Interviewer: A methionine on one of the target's helices sits in the middle of this site, ringed by binder side chains. The target is a DUF3006 domain-containing protein from Eubacteriales, possibly just one domain of it, and the binder is a nanobody.

The target sequence is: MKKVIIDRFEGDFAVCEDEDRKIINIEKSRLPKDAKEGTVLIIMGDKEDDIKVDYAETEARKSRIKRMMDSLFN

The starting nanobody is: EVQLVESGGGLVQPGGSLTLSCAASGSTFGFFYMAWYRQAPGKKRELVAGILNNGYARYADSVKGRFTISRDNAKNSVYLQMNSLRAEDTAVYYCAVSENGDLRALHWGQGTLVTVSS

This is the structural model for those sequences.
Amino acid sequence: MKKVIIDRFEGDFAVCEDEDRKIINIEKSRLPKDAKEGTVLIIMGDKEDDIKVDYAETEARKSRIKRMMDSLFN
Amino acid sequence: EVQLVESGGGLVQPGGSLTLSCAASGSTFGFFYMAWYRQAPGKKRELVAGILNNGYARYADSVKGRFTISRDNAKNSVYLQMNSLRAEDTAVYYCAVSENGDLRALHWGQGTLVTVSS
Repeated sequence: MKKVIIDRFEGDFAVCEDEDRKIINIEKSRLPKDAKEGTVLIIMGDKEDDIKVDYAETEARKSRIKRMMDSLFN
Repeated sequence: EVQLVESGGGLVQPGGSLTLSCAASGSTFGFFYMAWYRQAPGKKRELVAGILNNGYARYADSVKGRFTISRDNAKNSVYLQMNSLRAEDTAVYYCAVSENGDLRALHWGQGTLVTVSS
């Protein structure tokens, strides 16, 4: 079980950053339909439907970063 | 190696407009946070506007309603539309970027001069 964050899309692939800040490319066809840049994914295996969105961590990450940005202006 | 190229600075009359541009390159991953700072002669560098990769933007109170920050993630570029320019907006404007969630770990451009004078 491995977590990655979608950095960007290039061609047929999502370019993802793993926990060690290394590149992992995942074919778009393997991604949940709602996956976007900044989405945290859970990879449970190599099969097509073994990738899921970590909705809680995706939202927690967004909130934490937004608070940090707000602090730069106050 | 992260590289930043600013452009769009120049001389403009009060009430005028300018668009600053900054193209960033040299990162394995995209630029999570992009911002514009400025430094007027004899003053400290100050944050003008910042924007996240999802489009969330914040502005210094001194520029709210006059300046708009935007970005193009496909081009790794950030823009500052400056309207209703005033003499006090005269400064060297710096593009700054962060590769990751540490918004204080900034890479800096060389700066572009904006002069607002009649």

How do they meet?

Designer: Every structure and every shift in binding here is computed, and none is confirmed by measurement. Numbering runs sequentially along each chain, with no antibody scheme. That methionine is target M69, covered by binder Y33, L52, Y56, R58 and L103. Around it lie the target's hydrophobic I65, M68, L72 and F73, and its acidic D70. Binder T28, F29 and G30 in CDR1 meet a second patch, on the target's strands. Each variant is made from the incumbent, the best design so far, and compared with it.

Interviewer: How would you describe the impact of I51->E with R58->W on binding?

Designer: Strongly negative, the prediction says. Binder I51 only grazes target M69, but R58 forms a salt bridge with target D70 and lies against M69 and F73. The variant has no reliable pose. Losing the charge pair may matter, as may putting an acid in a hydrophobic position.

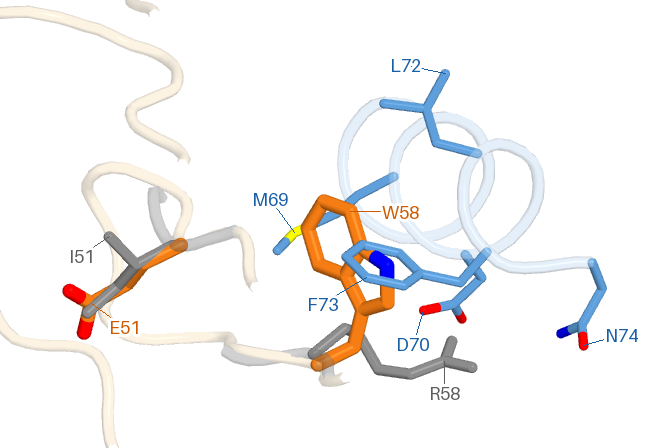
R58->W and I51->E are laid onto the earlier pose near target M69, D70 and F73, with old side chains gray, new ones orange and target residues blue. Dashes in these pictures mark polar contacts in a single prediction; the text follows the consensus of the predictions, so the two can differ.

Interviewer: Is the interaction likely to be reinforced by F32->Y?

Designer: Yes, it is predicted to be reinforced. Binder F32 rests against target R61 and I65. Tyrosine keeps the ring and adds a hydroxyl, which may suit this partly polar edge: Y32 hydrogen-bonds to R61. Binder F29 also gains contact with target C16. This variant becomes the incumbent.

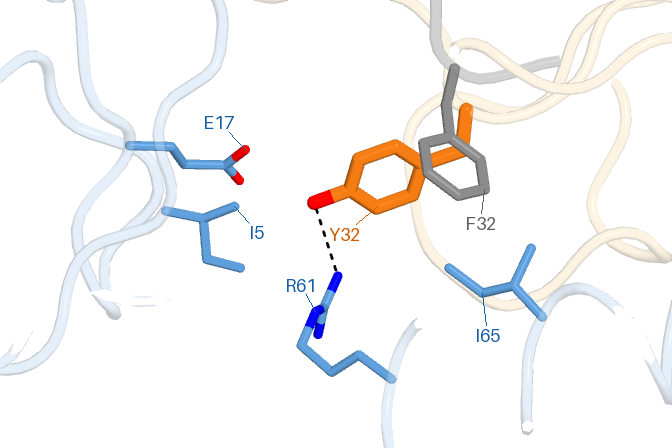
F32->Y is shown with target I5, E17, R61 and I65.

Interviewer: Classify the effect of F29->Q with Y56->H on binding as increased, decreased or unchanged.

Designer: Decreased, by a large predicted margin. Binder F29 nestles among target D7, C16, E17, R21, K22 and I23, while Y56 covers target K66 and M69 and hydrogen-bonds to D70. With smaller, more polar replacements, no convincing complex emerges. Both patches are altered at once, so the blame can't be divided.

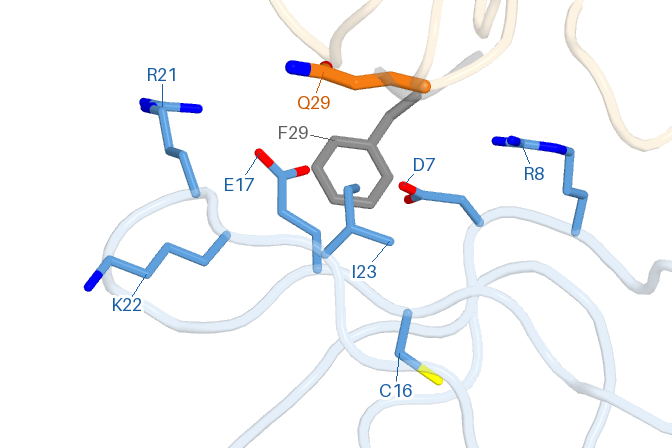
F29->Q is shown among target D7, C16, E17, R21 and I23.

Interviewer: What is the expected binding outcome of L103->D with R104->V?

Designer: Greatly diminished binding is expected. In CDR3, L103 sits against target I65, M68 and M69, and R104 just brushes M68 and L72. The variant can't be placed with confidence. A carboxylate facing that greasy surface is a plausible cause, though neither change is tested alone.

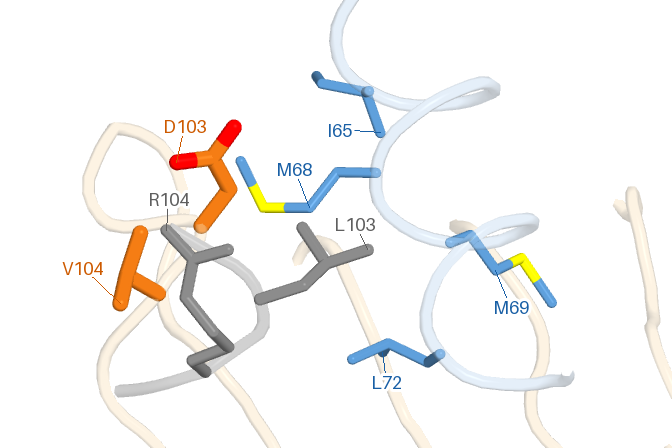
L103->D and R104->V are laid onto the earlier pose beside target I65, M68, M69 and L72.

Interviewer: Is binding enhanced by the variant with I51->N and D102->Y?

Designer: No, it is predicted to be diminished. Before and after, binder position 51 hardly reaches target M69, and position 102 hardly reaches M68, so their own contacts don't explain it. Elsewhere, binder F29, R58 and L103 lose their packing against target C16, M69 and I65 respectively, which suggests an indirect shift.

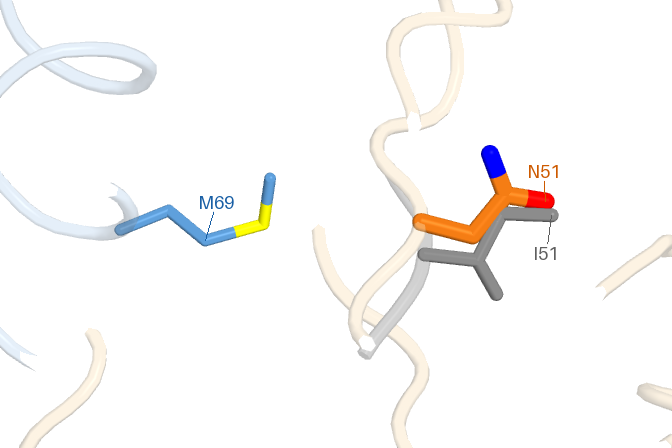
I51->N is shown near target M69.

Interviewer: Tell me if Y56->D with D102->L compromises binding.

Designer: Yes, modelled binding is severely compromised. Binder D102 makes little contact, whereas Y56 spans target K66, M69 and D70. No dependable pose remains. I suspect the aspartate at 56, which removes the ring and brings a negative charge near D70, but the leucine could contribute.

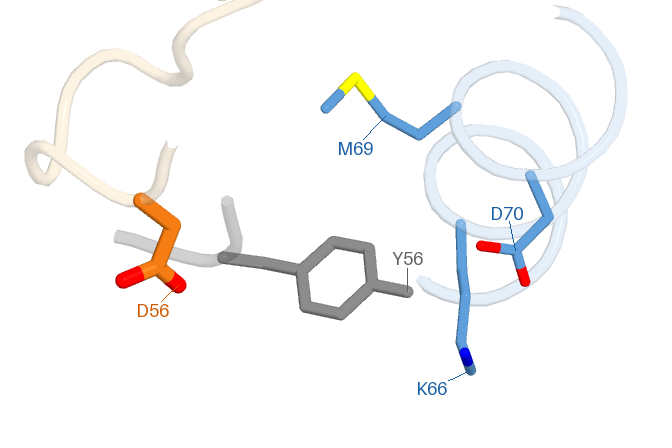
Y56->D is shown with target K66, M69 and D70.

Interviewer: How would you describe the impact of L52->E with R58->I?

Designer: Very negative for predicted binding. Binder L52 lies on target I65 and M69, and R58 pairs with target D70. The variant finds no clear docking position. Glutamate is a poor partner for hydrophobic side chains, and isoleucine can't form a salt bridge, so either could be responsible.

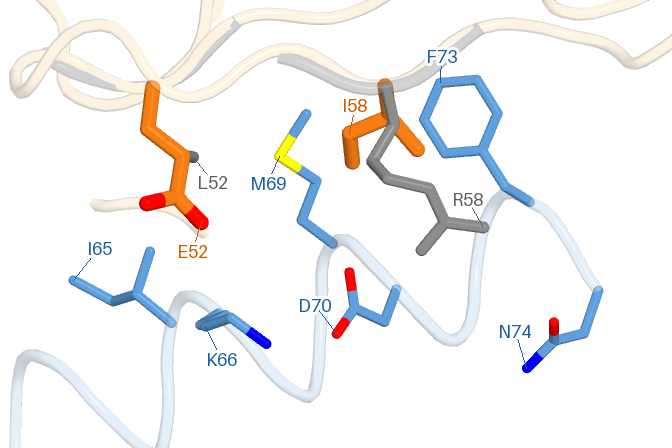
R58->I and L52->E are laid onto the earlier pose near target I65, M69, D70 and F73.

Interviewer: Is the interaction likely to be reinforced by G50->S?

Designer: No, it is predicted to be undermined. Binder G50 scarcely meets target M69 and F73. Serine presses against both, but binder L103 loses target I65. Glycine may leave room that those target side chains need, so added contact needn't mean a better fit.

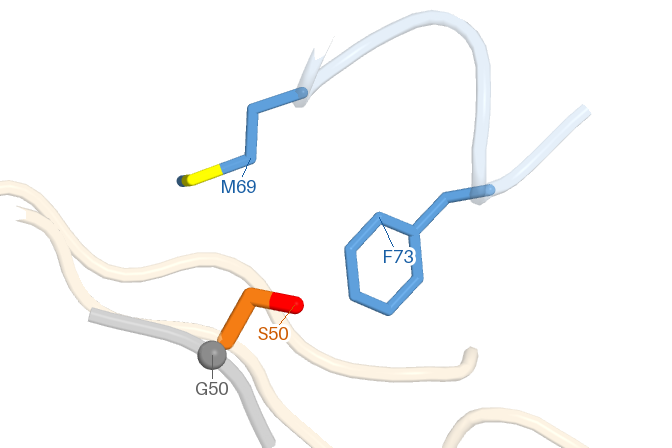
G50->S is shown with target M69 and F73.

Interviewer: Is binding increased, decreased or unchanged with L52->K?

Designer: Sharply decreased, as computed. Leucine's contact with target I65 and M69 gives way to an uncertain pose. This change stands alone, and it suggests that the hydrophobic face of the helix resists a charge here, which also fits the earlier glutamate variant.

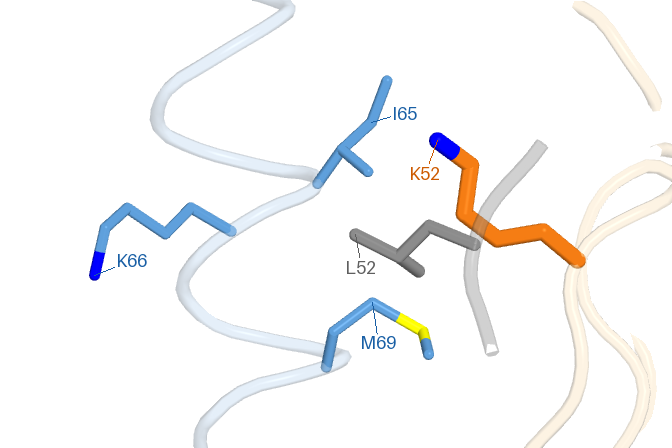
L52->K is shown with target I65, K66 and M69.

Interviewer: What is the expected outcome of Y33->F?

Designer: Binding is expected to stay about the same. Either ring lies against target M69 and L72, so the hydroxyl seems dispensable. Binder F29 loses target C16 and binder L103 loses target I65, with no evident cost. The incumbent keeps Y33.

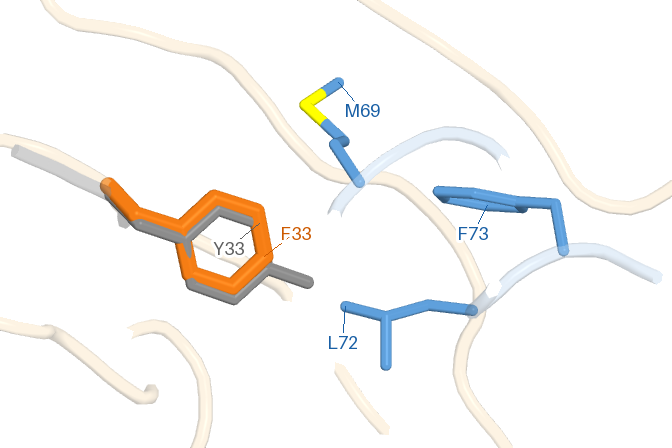
Y33->F is shown with target M69, L72 and F73.

Interviewer: Is binding enhanced by the F29->Y variant?

Designer: No, predicted binding is diminished. The ring leaves its niche around target C16, E17 and I23 and settles against F9 and K36. Binder T28 and G30 lose their backbone hydrogen bonds to target R8 and D7, and T28 comes off I23. The niche apparently doesn't accommodate the extra hydroxyl.

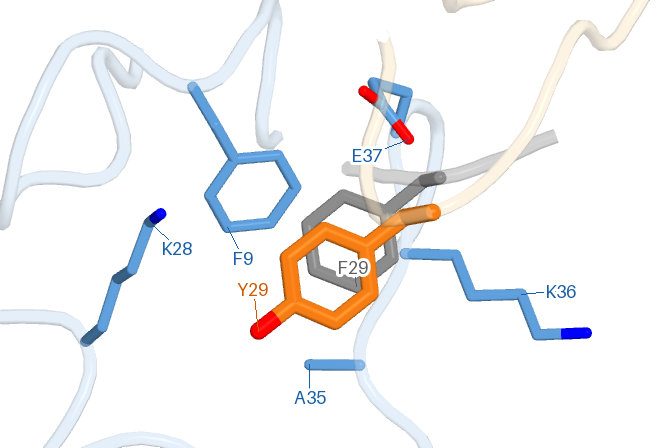
F29->Y is shown with the old binder laid onto the new pose, near target F9 and K36.

Interviewer: Tell me if A57->T compromises binding.

Designer: No, modelled binding is intact and about level. Alanine and threonine both merely skim target M69, so this CDR2 side chain probably contributes little. The incumbent retains A57.

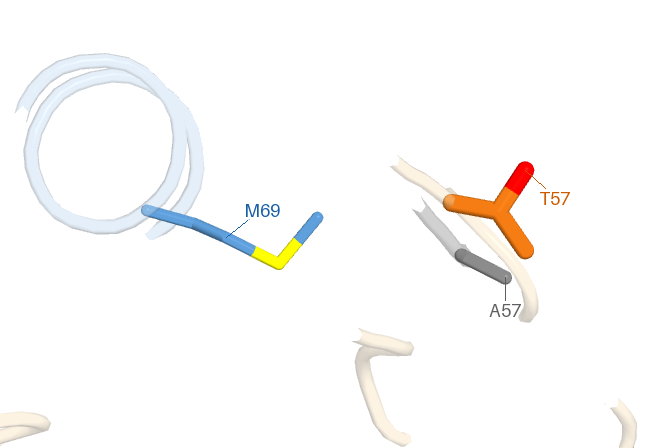
A57->T is shown near target M69.

Interviewer: How would you describe the impact of G50->R?

Designer: Heavily negative, by prediction. Glycine sits at the very limit of contact with target M69 and F73, and with arginine there is no trustworthy pose. A long, charged side chain probably fits neither the space nor its hydrophobic lining.

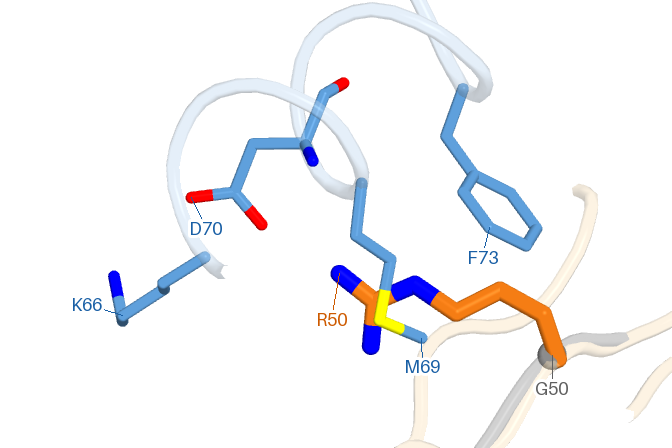
G50->R is laid onto the earlier pose beside target K66, M69, D70 and F73.

Interviewer: Is the interaction likely to be reinforced by T28->F with L52->M?

Designer: No, it is expected to be undermined. Binder F28 keeps threonine's backbone bond to target R8 and its contact with I23. Binder M52 still covers target I65 and M69 and reaches K66 too, while binder F29 loses target C16. These modest differences don't clearly explain the decline.

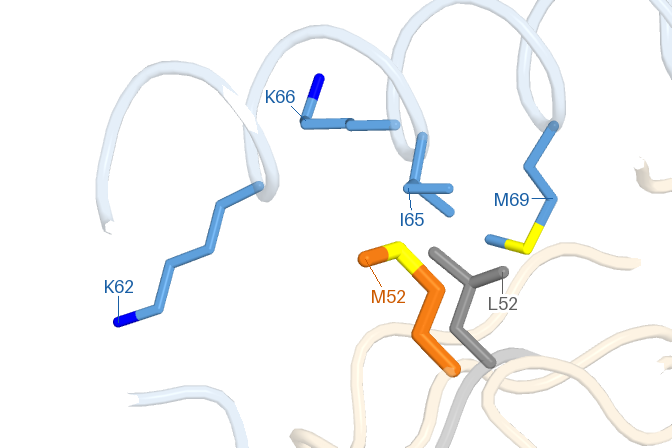
L52->M is shown with target K62, I65, K66 and M69.

Interviewer: Classify the effect of G30->H with N100->T on binding.

Designer: Increased, in the prediction. Binder H30 keeps glycine's backbone bond to target D7 and adds packing against D7 and R8. Binder T100 leans on target R21, which asparagine only grazed. Binder Y32 also gains a hydrogen bond to target E17, and binder E99 a backbone bond to R21. The pair seems to broaden the hold on the strands, and both changes join Y32 in the incumbent.

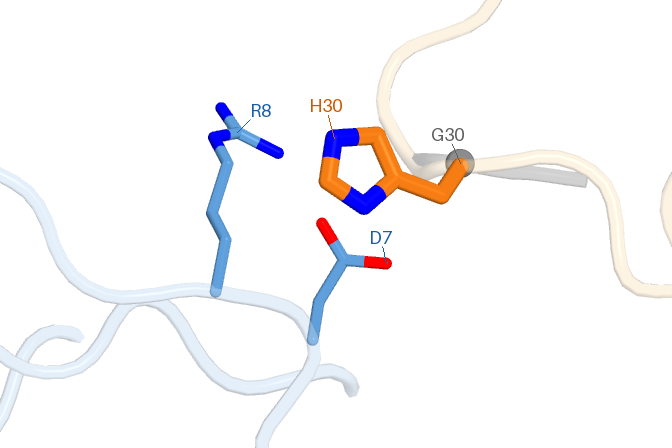
G30->H is shown with target D7 and R8.

Interviewer: What is the expected outcome of Y32->I with G101->P?

Designer: Improved binding is expected. Binder I32 gives up tyrosine's hydrogen bond to target E17 but stays against I65. Binder P101 now meets I65 too, where glycine only brushed M68. Binder R104 gains packing on target L72, while E99 loses its backbone bond to target R21. Better hydrophobic cover, and perhaps a stiffer CDR3, may outweigh the lost bonds. Neither change earns separate credit, and both enter the incumbent.

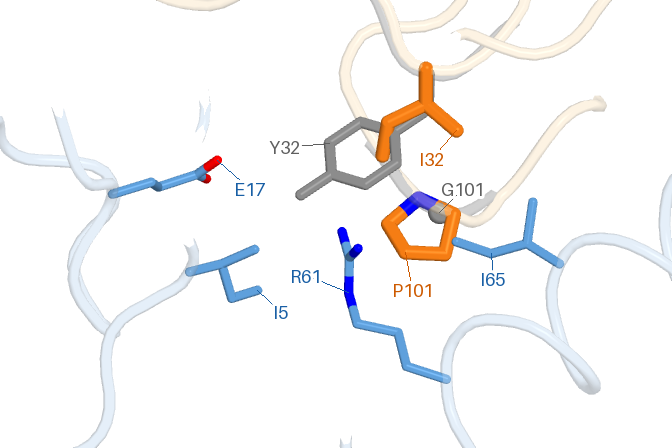
Y32->I and G101->P are shown with target I5, E17, R61 and I65.

Interviewer: Is binding enhanced by Y33->F with N54->L?

Designer: No, it is essentially unaltered in the prediction. The ring at binder position 33 again stays on target M69 and L72. Binder position 54 trades a faint touch on target K62 for packing against E37, with no clear benefit. Neither change is carried forward.

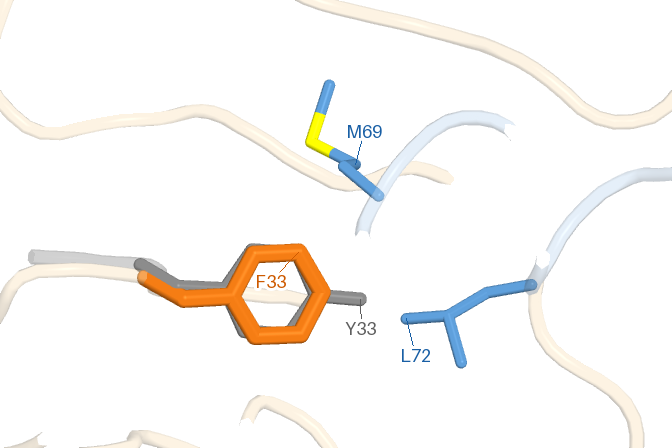
Y33->F is shown with target M69 and L72.

Interviewer: Tell me if T28->Q with I51->F compromises binding.

Designer: Yes, computed binding is badly compromised. Binder T28 holds target R8 and I23, whereas Q28 makes no lasting contact, and binder F29 slips off target D7, C16 and E17. Binder position 51 still only grazes target M69. New packing of binder L52 on target K66 and R58 on target D70 doesn't compensate. CDR1 appears to loosen, through either change or both.

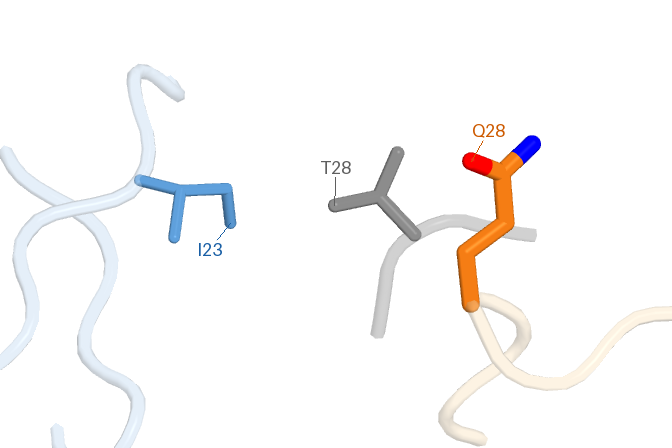
T28->Q is shown near target I23.

Interviewer: How would you describe the impact of G50->F?

Designer: Strongly negative for predicted binding. Unlike glycine, the ring presses on target M69, L72 and F73, but binder F29, L52 and Y56 lose target C16, I65 and M69 respectively. Bulk here probably wedges the partners apart, consistent with serine costing less than arginine or phenylalanine.

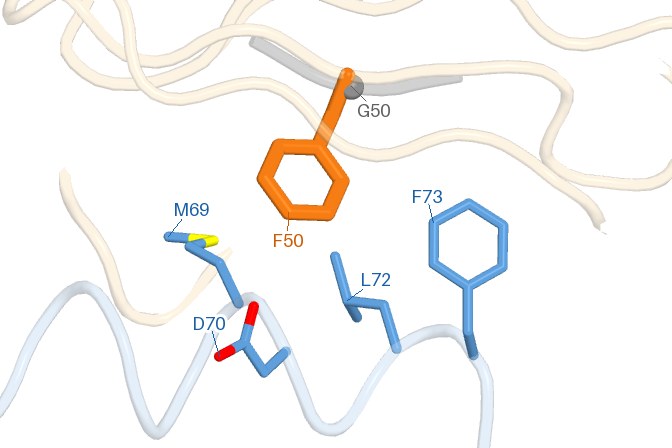
G50->F is shown with target M69, D70, L72 and F73.

Interviewer: Which design comes out best overall?

Designer: The incumbent carrying G30->H, F32->I, N100->T and G101->P relative to the start. Its predicted binding is far better than the starting design's, and its interface is modelled with confidence.

Its sequence is: EVQLVESGGGLVQPGGSLTLSCAASGSTFHFIYMAWYRQAPGKKRELVAGILNNGYARYADSVKGRFTISRDNAKNSVYLQMNSLRAEDTAVYYCAVSETPDLRALHWGQGTLVTVSS

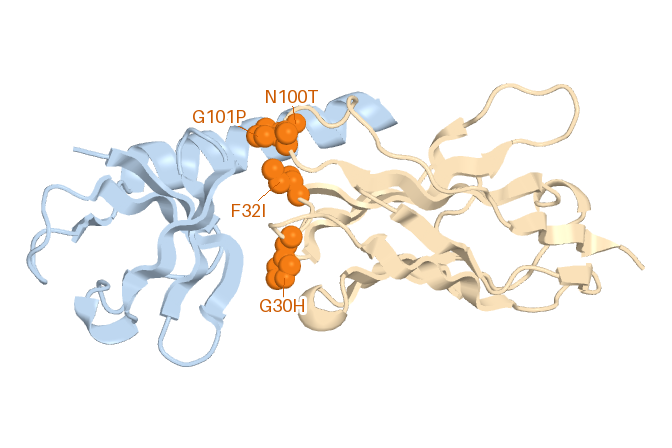
The whole final complex is shown with the target pale blue, the binder pale orange and the side chains that differ from the start as orange spheres.

Interviewer: What does this target want from a binder?

Designer: The predictions favor holding both patches together. On the target's helical face, I65, M68, M69, L72 and F73 call for hydrophobic cover, supplied by binder I32, L47, L52, P101 and L103, plus either tyrosine or phenylalanine at 33. At the rim, binder Y56 and R58 combine packing with a hydrogen bond and a salt bridge to target D70.

On the strands, they favor phenylalanine at binder position 29, flanked by backbone bonds from T28 and H30 to target R8 and D7. Target R21 takes packing from binder T100 and a salt bridge from binder E99. The support for H30 and T100 comes as a pair, as does that for I32 and P101.

The clearest things to avoid in the binder are a side chain at 50, tyrosine at 29 and lysine at 52, each unfavorable alone. Paired changes also argue, less directly, against acids at 52, 56 and 103 and against replacing T28, I51 or R58. Added contact is favored where it extends the interface and leaves the central side chains seated.